# Mutating a nanobody against an exosome protein from Nitrososphaerota

A phenylalanine was the only aromatic residue in this site on an exosome protein from Nitrososphaerota. It lay on a strand, among small, aliphatic and charged neighbours, with helical residues nearby. All structures and outcomes below came from computational prediction, and none was tested experimentally.

Target sequence: MSIVNFASAEMEIVIHATEDTNKVLKAIKSILPIEPEEFIADSIKGHFGNEIILLKATLSSKKASDLAHKIVSMMSNEDRLSIYNNFDLFTDEKFIYLRISKQNIFEHKIVLEQTDSVKIKFKTIRGFQSKNGLEGYRRMLAKGDID

Starting nanobody: QVQLVESGGGLVQAGGSLRLSCAVSGRTSSILAAGWFRQAPGKEREFVAGINLILDTTYVADSAKGRFTISRDNAKNSVYLQMDSLKPEDTALYYCAAAKRVSLRGLERPSDYDYWGQGTQVTVSS

Predicted complex (target, then binder):
């Protein structure tokens, strides 16, 4: 199987005051190849002065590619098709952006979600940022392990 | 906007025990890590123990491993250093430190911490 690689990835999660940070990190570990210790946690003030925790992890090429493949393998056909048909909305050519449901991770499911999501930004390989290279990413994200 | 006040220091004979307390006040919900450092006269501040308050994982310097234990009590907004089997070499000014940011690199460097207490003296007689 030919695997299209990423240069890196960044994962970002906002933890609200009503949420348990440790439980969110454990849920992510249960289905995605990322350890809680890989995150930097930063206590910051939100827009209205409320306290939030910003979790951020930066992943090397190997881990970024492993993460992408795991996400695609767990994603529904409907969500994969949505990425395929609307790929320009998921990329600025340099990066590929995915947002997955924080809540559904607790159910061991990967679901595209725009609000209160785990935000993932995959950096594309510089030689693959052309139209043909991006088509490789588009196909990889849409096809996953479907046979 | 976070204050740290250490207590529990004092004079103790070698082989004895002390428990240091660090009371955290102000914006306590913003604190994600805590640690203990010590400094003897003429020496640099050195790491003793740290705790990641999100994961409850602890780190103890090799010189203190097996003898010192860091813990916390969320209800009292306090962090503790239990020091057992004390040696004259443990004599130092002990500082509590706290951070609003915690990373994979851990908690061993003073630069990892945003807030510091004034210190409490521990003197171990031979």
């Amino acid at each position: 199987m030919s695997i299209v690689n990423f240069a890196s990835a960044e994962m970002e999660i906002v933890i609200h005051a009503t949420e348990d940070t440790n439980k969110v990190l454990k849920a992510i570990k249960s289905i995605l190849p990322i350890e809680p210790e890989e995150f930097i946690a930063d206590s910051i003030k939100g827009h209205f002065g409320n306290e939030i925790i910003l979790l951020k992890a930066t992943l090397s090429s190997k881990k970024a590619s492993d993460l992408a493949h795991k996400i695609v393998s767990m994603m529904s056909n409907e969500d994969r098709l949505s990425i395929y048909n609307n790929f320009d909305l998921f990329t600025d050519e340099k990066f590929i952006y995915l947002r997955i449901s924080k809540q559904n991770i607790f159910e061991h499911k990967i679901v595209l979600e725009q609000t209160d999501s785990v935000k993932i930004k995959f950096k594309t390989i510089r030689g693959f940022q052309s139209k043909n290279g991006l088509e490789g990413y588009r196909r990889m994200l849409a096809k996953g392990d479907i046979d | 906007q976070v204050q740290l006040v250490e207590s529990g220091g004092g004079l103790v004979q070698a082989g004895g025990s002390l428990r240091l307390s660090c009371a955290v006040s102000g914006r306590t919900s913003s604190i994600l890590a805590a640690g203990w450092f010590r400094q003897a006269p003429g020496k640099e501040r050195e790491f003793v123990a740290g705790i990641n308050l999100i994961l409850d994982t602890t780190y103890v310097a090799d010189s203190a491993k097996g003898r010192f234990t860091i813990s916390r009590d969320n209800a009292k907004n306090s962090v503790y250093l239990q020091m057992d089997s004390l040696k004259p070499e443990d004599t130092a000014l002990y500082y509590c430190a706290a951070a609003k940011r915690v990373s994979l690199r851990g908690l061993e460097r003073p630069s990892d911490y945003d807030y510091w207490g004034q210190g409490t003296q521990v003197t171990v007689s031979s």

Numbering runs sequentially along each chain, without an antibody scheme. Mutations always refer to the binder, and the parent means the best design up to that point.

## L32K/V102P

In CDR1, Leu32 packed against target Ala41, Asp42, Ser43 and Ile53. In CDR3, Val102 made a backbone hydrogen bond with target Ala41. Introduced into this binder, L32K/V102P was a major setback for predicted binding, and no reliable pose emerged. Lysine may have put charge into a partly nonpolar patch, while proline lacks the amide hydrogen used in strand pairing.

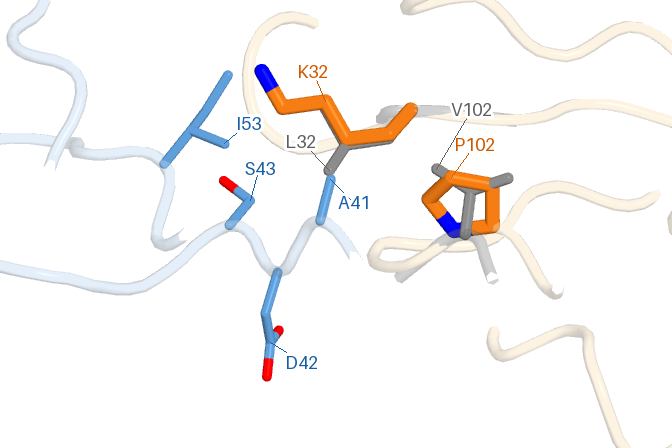
L32K/V102P overlaid on the parent's pose near target Ala41, Asp42, Ser43 and Ile53, with old side chains gray, new ones orange and target residues blue. Here and below, any dashes link polar atoms that lie close in one sampled model; the description keeps to bonds found in a majority of the models.

## K100Y/V102M

Lys100 and Val102 paired their backbones with target Ser43 and Ala41. K100Y/V102M appeared to impair predicted binding. Both bonds survived and Arg101 gained a salt bridge to target Asp42, but Ile54 lost its hydrogen bond to target Asn22. The bulkier residues may have shifted the binder.

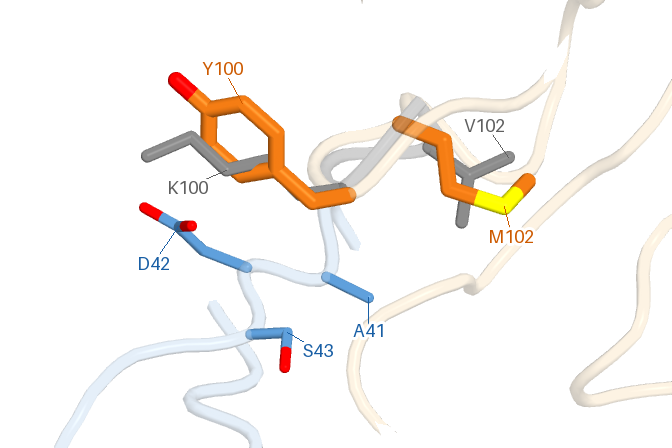
K100Y/V102M beside target Ala41, Asp42 and Ser43.

## S103N/R105K/Y113F

Ser103 rested on target Ile40, while Arg105 and Tyr113 had no lasting target contacts. All told, this mutant was predicted to bind more strongly, and it became the parent. Asn103 stayed on Ile40, and Phe113 remained out of contact. Lys105 formed a backbone bond with target Glu37, and Leu104 gained one with target Phe39 while packing on that residue and target Pro36. Longer backbone pairing probably helped, though no single mutation could be credited.

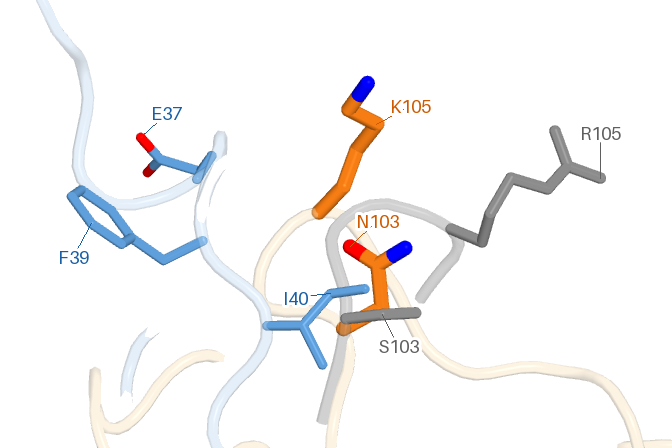
S103N and R105K beside target Glu37, Phe39 and Ile40.

## L32S/I54Y

Leu32 covered the patch around target Ala41, and Ile54 in CDR2 lay against target Thr21. With L32S/I54Y, the modelled interaction was strongly disfavoured, and its pose was uncertain. Serine may have left the patch unfilled, or tyrosine may have crowded the helix.

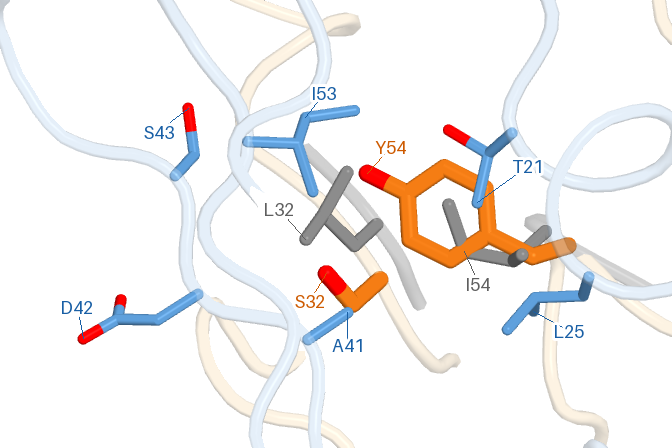
L32S/I54Y with target Thr21, Leu25, Ala41, Asp42, Ser43 and Ile53.

## S30D/L104R

Ser30 hydrogen-bonded to target Ser43, and Leu104 packed on target Pro36, Glu37 and Phe39. The mutant was predicted to bind far worse. Asp30 kept the bond but approached target Glu51. Arg104 lay on target Glu37 and Glu38, near target Lys63, abandoning Pro36 and Phe39, and Asn103 left target Ile40. Lost nonpolar packing and two like-charge encounters were plausible causes.

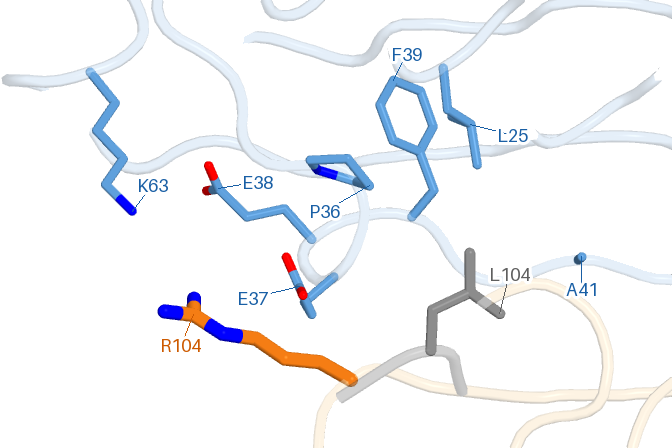
L104R among target Pro36, Glu37, Glu38, Phe39 and Lys63.

## S30I/K100Q

Ser30 and Lys100 both bonded to target Ser43 through their backbones. In terms of predicted binding, S30I/K100Q made the binder superior to the parent, which it replaced. Both bonds remained. Ile30 packed on Ser43 as Leu32 withdrew from it, Gln100 added a side-chain bond to the Ser43 backbone, and Ser29 bonded to target Glu51. The added hydrogen bonds may explain the gain.

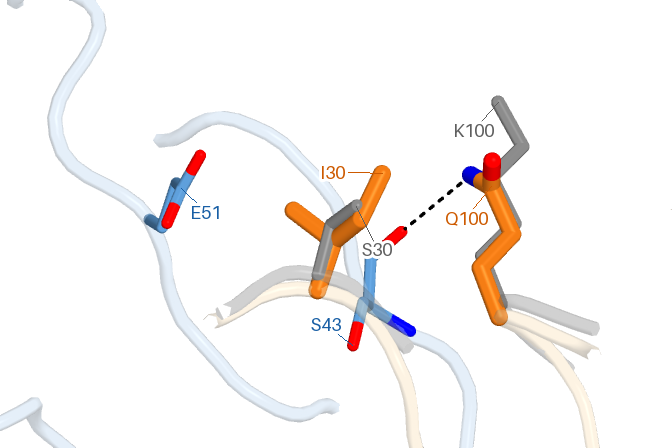
S30I/K100Q beside target Ser43 and Glu51.

## Q100R/L107I

Gln100 held target Ser43 through both backbone and side chain, while Leu107 had no stable contact. Q100R/L107I was a neutral change for predicted binding, so the parent stayed. Arg100 preserved those bonds and added a salt bridge to target Asp42, and Ile107 stayed clear of the target. An exposed salt bridge often barely repays the cost of displacing water.

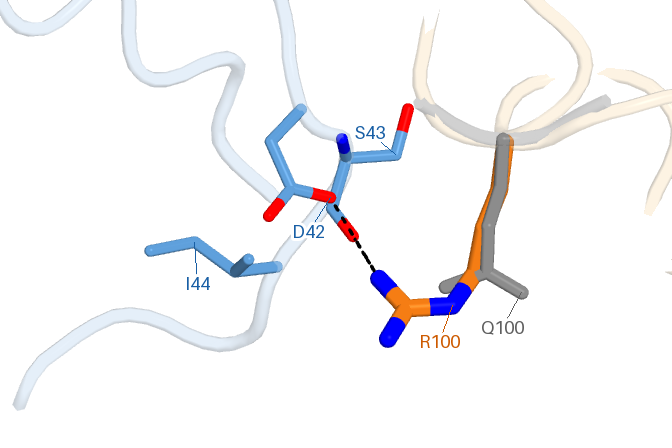
Q100R beside target Asp42, Ser43 and Ile44.

## Q100R/E108R

Gln100 was again bonded to target Ser43, and Glu108 made no persistent contact. This pair appeared to weaken modelled binding. Arg100 held Ser43 without the salt bridge, Leu32 left target Ile53, and Lys105 exchanged its backbone bond to target Glu37 for packing. Since Q100R had also featured in a neutral mutant, the charge reversal at 108 was the likelier cause, perhaps acting through loop shape.

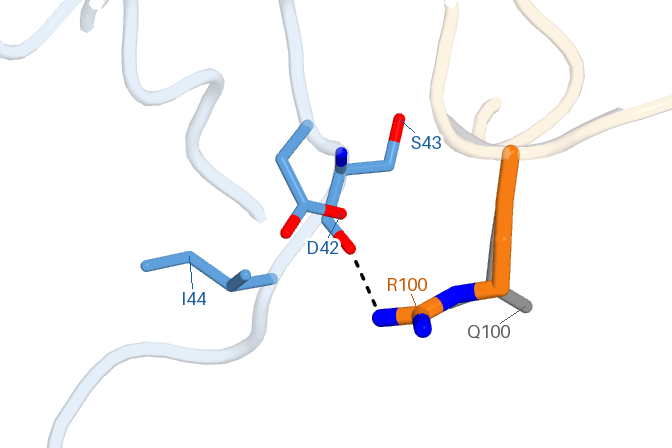
Q100R, from the Q100R/E108R mutant, near target Asp42, Ser43 and Ile44.

## I30S/L107I

Ile30 packed on and bonded to target Ser43, while Leu107 lay outside the interface. Overall, the mutant was predicted to bind more strongly and became the parent. The restored Ser30 only grazed target Ser43 and Glu51, Ile107 made no lasting contact, and Leu32 regained Ser43. However, Gln100 lost its side-chain bond and Lys105 its backbone bond, so the contacts did not clearly explain the gain.

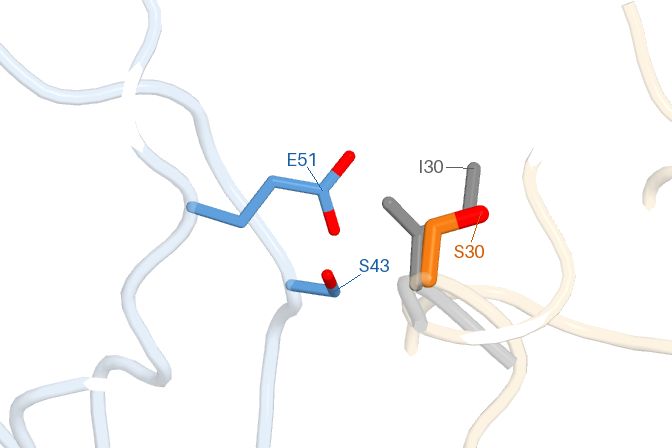
I30S beside target Ser43 and Glu51.

## S30K/L55F

Ser30 skimmed target Ser43 and Glu51, and Leu55 packed on target Pro36 and Glu37. Under S30K/L55F, the computed interaction was heavily disfavoured. Lys30 bonded to Ser43 and Glu51, while Ser29 lost its Glu51 bond. Phe55 kept Pro36 but traded Glu37 for target Asn22, Leu25 and Lys26. The ring may have been too large for leucine's place, despite touching more of the target.

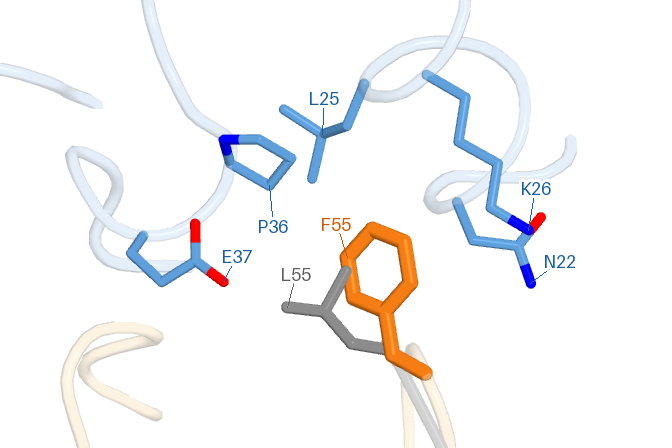
L55F among target Asn22, Leu25, Lys26, Pro36 and Glu37.

## I54T/N103L

Ile54 lay on target Thr21, and Asn103 on target Ile40. The mutant was expected to bind much worse. Both replacements kept those partners, but Ser29 lost target Glu51 and Leu55 lost target Glu37. Threonine offers less nonpolar surface than isoleucine, although these modest contact changes hardly accounted for so large a drop.

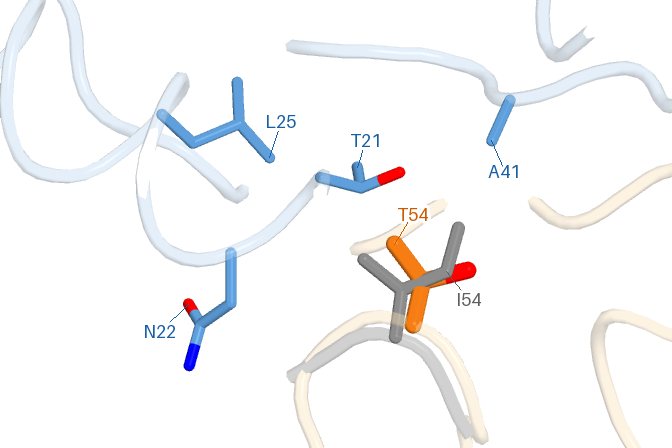
I54T near target Thr21, Asn22, Leu25 and Ala41.

## L55I/R101T

Leu55 packed on target Pro36 and Glu37, while Arg101 lay along target Ile40 and Asp42, forming a salt bridge with the latter. L55I/R101T made the binder inferior to the parent in predicted binding. Ile55 touched only target Asn22, Thr101 kept just a hydrogen bond to Asp42, and Ser29 lost target Glu51. Both replacements probably lacked the reach of the originals.

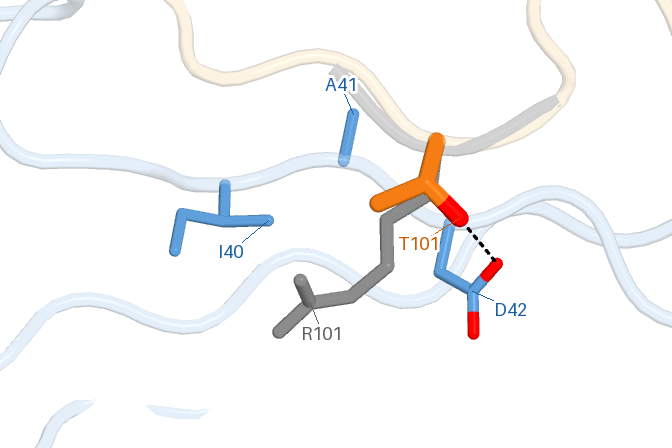
R101T beside target Ile40, Ala41 and Asp42.

## S30V/N103S

Ser30 lightly touched target Ser43 and Glu51, and Asn103 rested on target Ile40. These mutations left predicted binding about the same, and the parent was retained. Val30 made a backbone bond to Ser43, while Ser103 merely brushed target Phe39 and Ile40. Either the effects cancelled or both positions tolerated small residues.

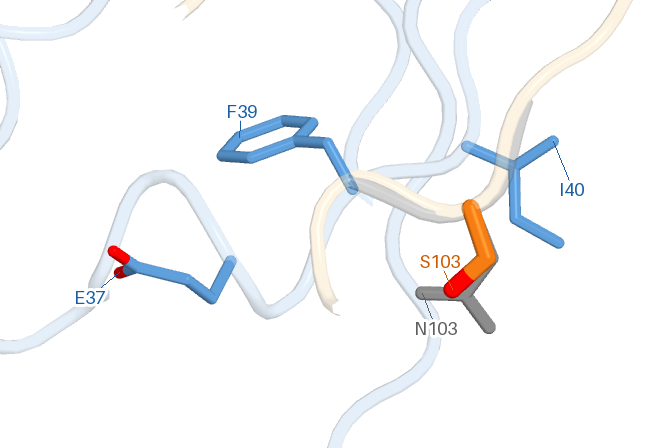
N103S beside target Glu37, Phe39 and Ile40.

## L32Y/K105R

Leu32 sat on target Ala41, Asp42, Ser43 and Ile53, and Lys105 on target Glu37. L32Y/K105R appeared to impair predicted binding severely, leaving no dependable pose. Arg105 had been compatible with a pose in the starting design, which pointed to tyrosine fitting poorly at 32.

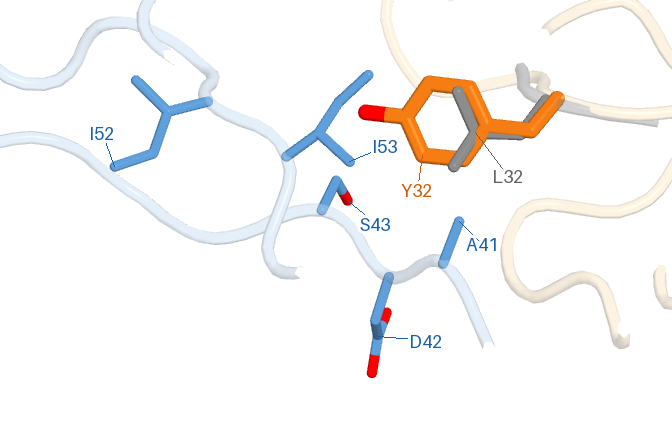
L32Y with target Ala41, Asp42, Ser43, Ile52 and Ile53.

## S30Y/L32K

Ser30 bordered target Ser43 and Glu51, next to the patch under Leu32. All told, the mutant was predicted to bind far more weakly, and it could not be placed with confidence. Both mutants containing Lys32 lost their pose, suggesting that charge suited this patch poorly, though Tyr30 may have contributed.

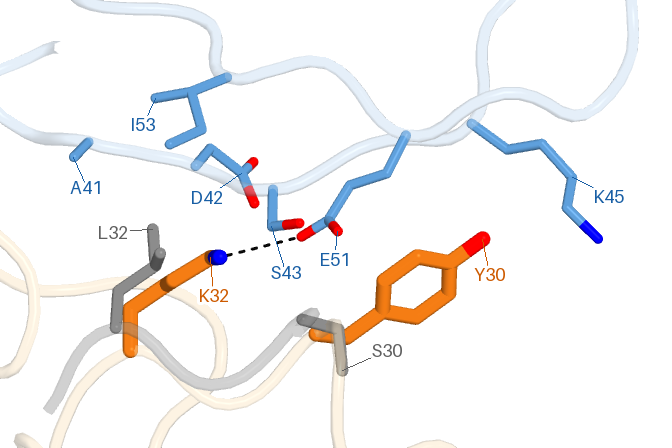
S30Y/L32K with target Ala41, Asp42, Ser43, Lys45, Glu51 and Ile53.

## S30E/L32I

Ser30 again grazed target Ser43 and Glu51, while Leu32 reached from target Ala41 across to Ile53. With S30E/L32I, the modelled interaction was strongly disfavoured. Glu30 scarcely met Ser43, Ile32 kept target Ala41, Asp42 and Ser43 but missed Ile53, and Leu55 lost target Pro36 and Glu37. Leucine's exact shape may have mattered, as may an added acid near Glu51.

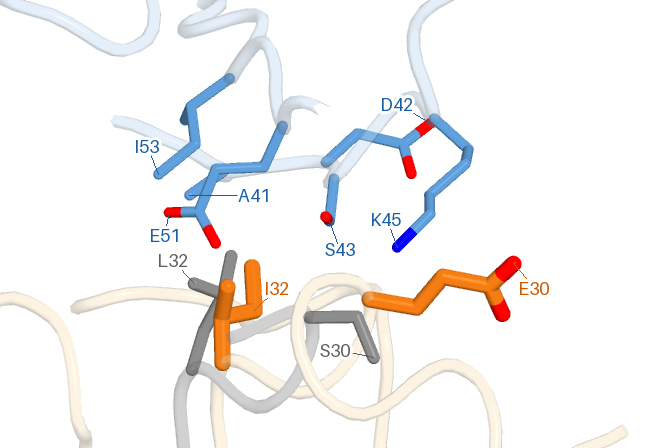
S30E/L32I with target Ala41, Asp42, Ser43, Lys45, Glu51 and Ile53.

## The final design and what the target wants

The best design was the I30S/L107I mutant, which differed from the start by K100Q/S103N/R105K/L107I/Y113F. It had a confidently modelled interface and was predicted to bind far better than the starting nanobody.

Final sequence: QVQLVESGGGLVQAGGSLRLSCAVSGRTSSILAAGWFRQAPGKEREFVAGINLILDTTYVADSAKGRFTISRDNAKNSVYLQMDSLKPEDTALYYCAAAQRVNLKGIERPSDFDYWGQGTQVTVSS

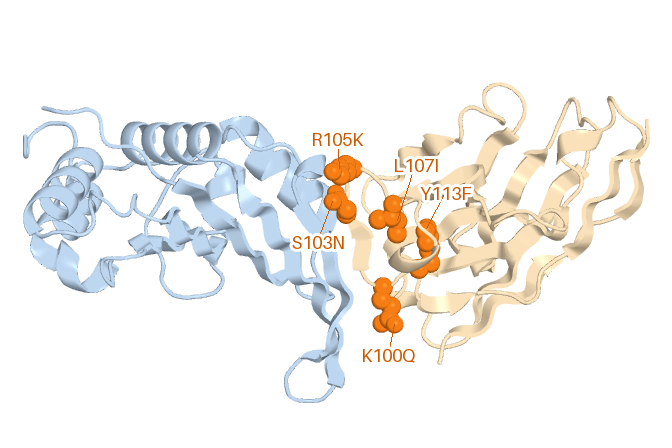
The final complex, with the target pale blue, the binder pale orange and side chains differing from the start as orange spheres.

The predictions favoured a CDR3 paired along the target's strand, with the backbones of Gln100, Val102 and Leu104 bonded to target Ser43, Ala41 and Phe39. Arg101 supplied a long, positive side chain for target Ile40 and Asp42, position 103 accepted a small polar residue, and Lys105 rested on target Glu37.

Around this pairing, the predictions favoured aliphatic side chains of particular shapes: Leu32 on target Ala41 and Ile53, Ile54 on target Thr21, Leu55 on target Pro36 and Glu37, and Leu104 on target Pro36 and Phe39. Arg27 and Ser29 provided polar partners for target Glu51, and position 30 did best with uncharged, nonaromatic residues.

The changes to avoid were replacing those aliphatic residues, Leu32 especially, putting proline into the paired strand, and placing acids near target Glu51. Because every mutant combined mutations, these preferences remained inferences from predicted patterns.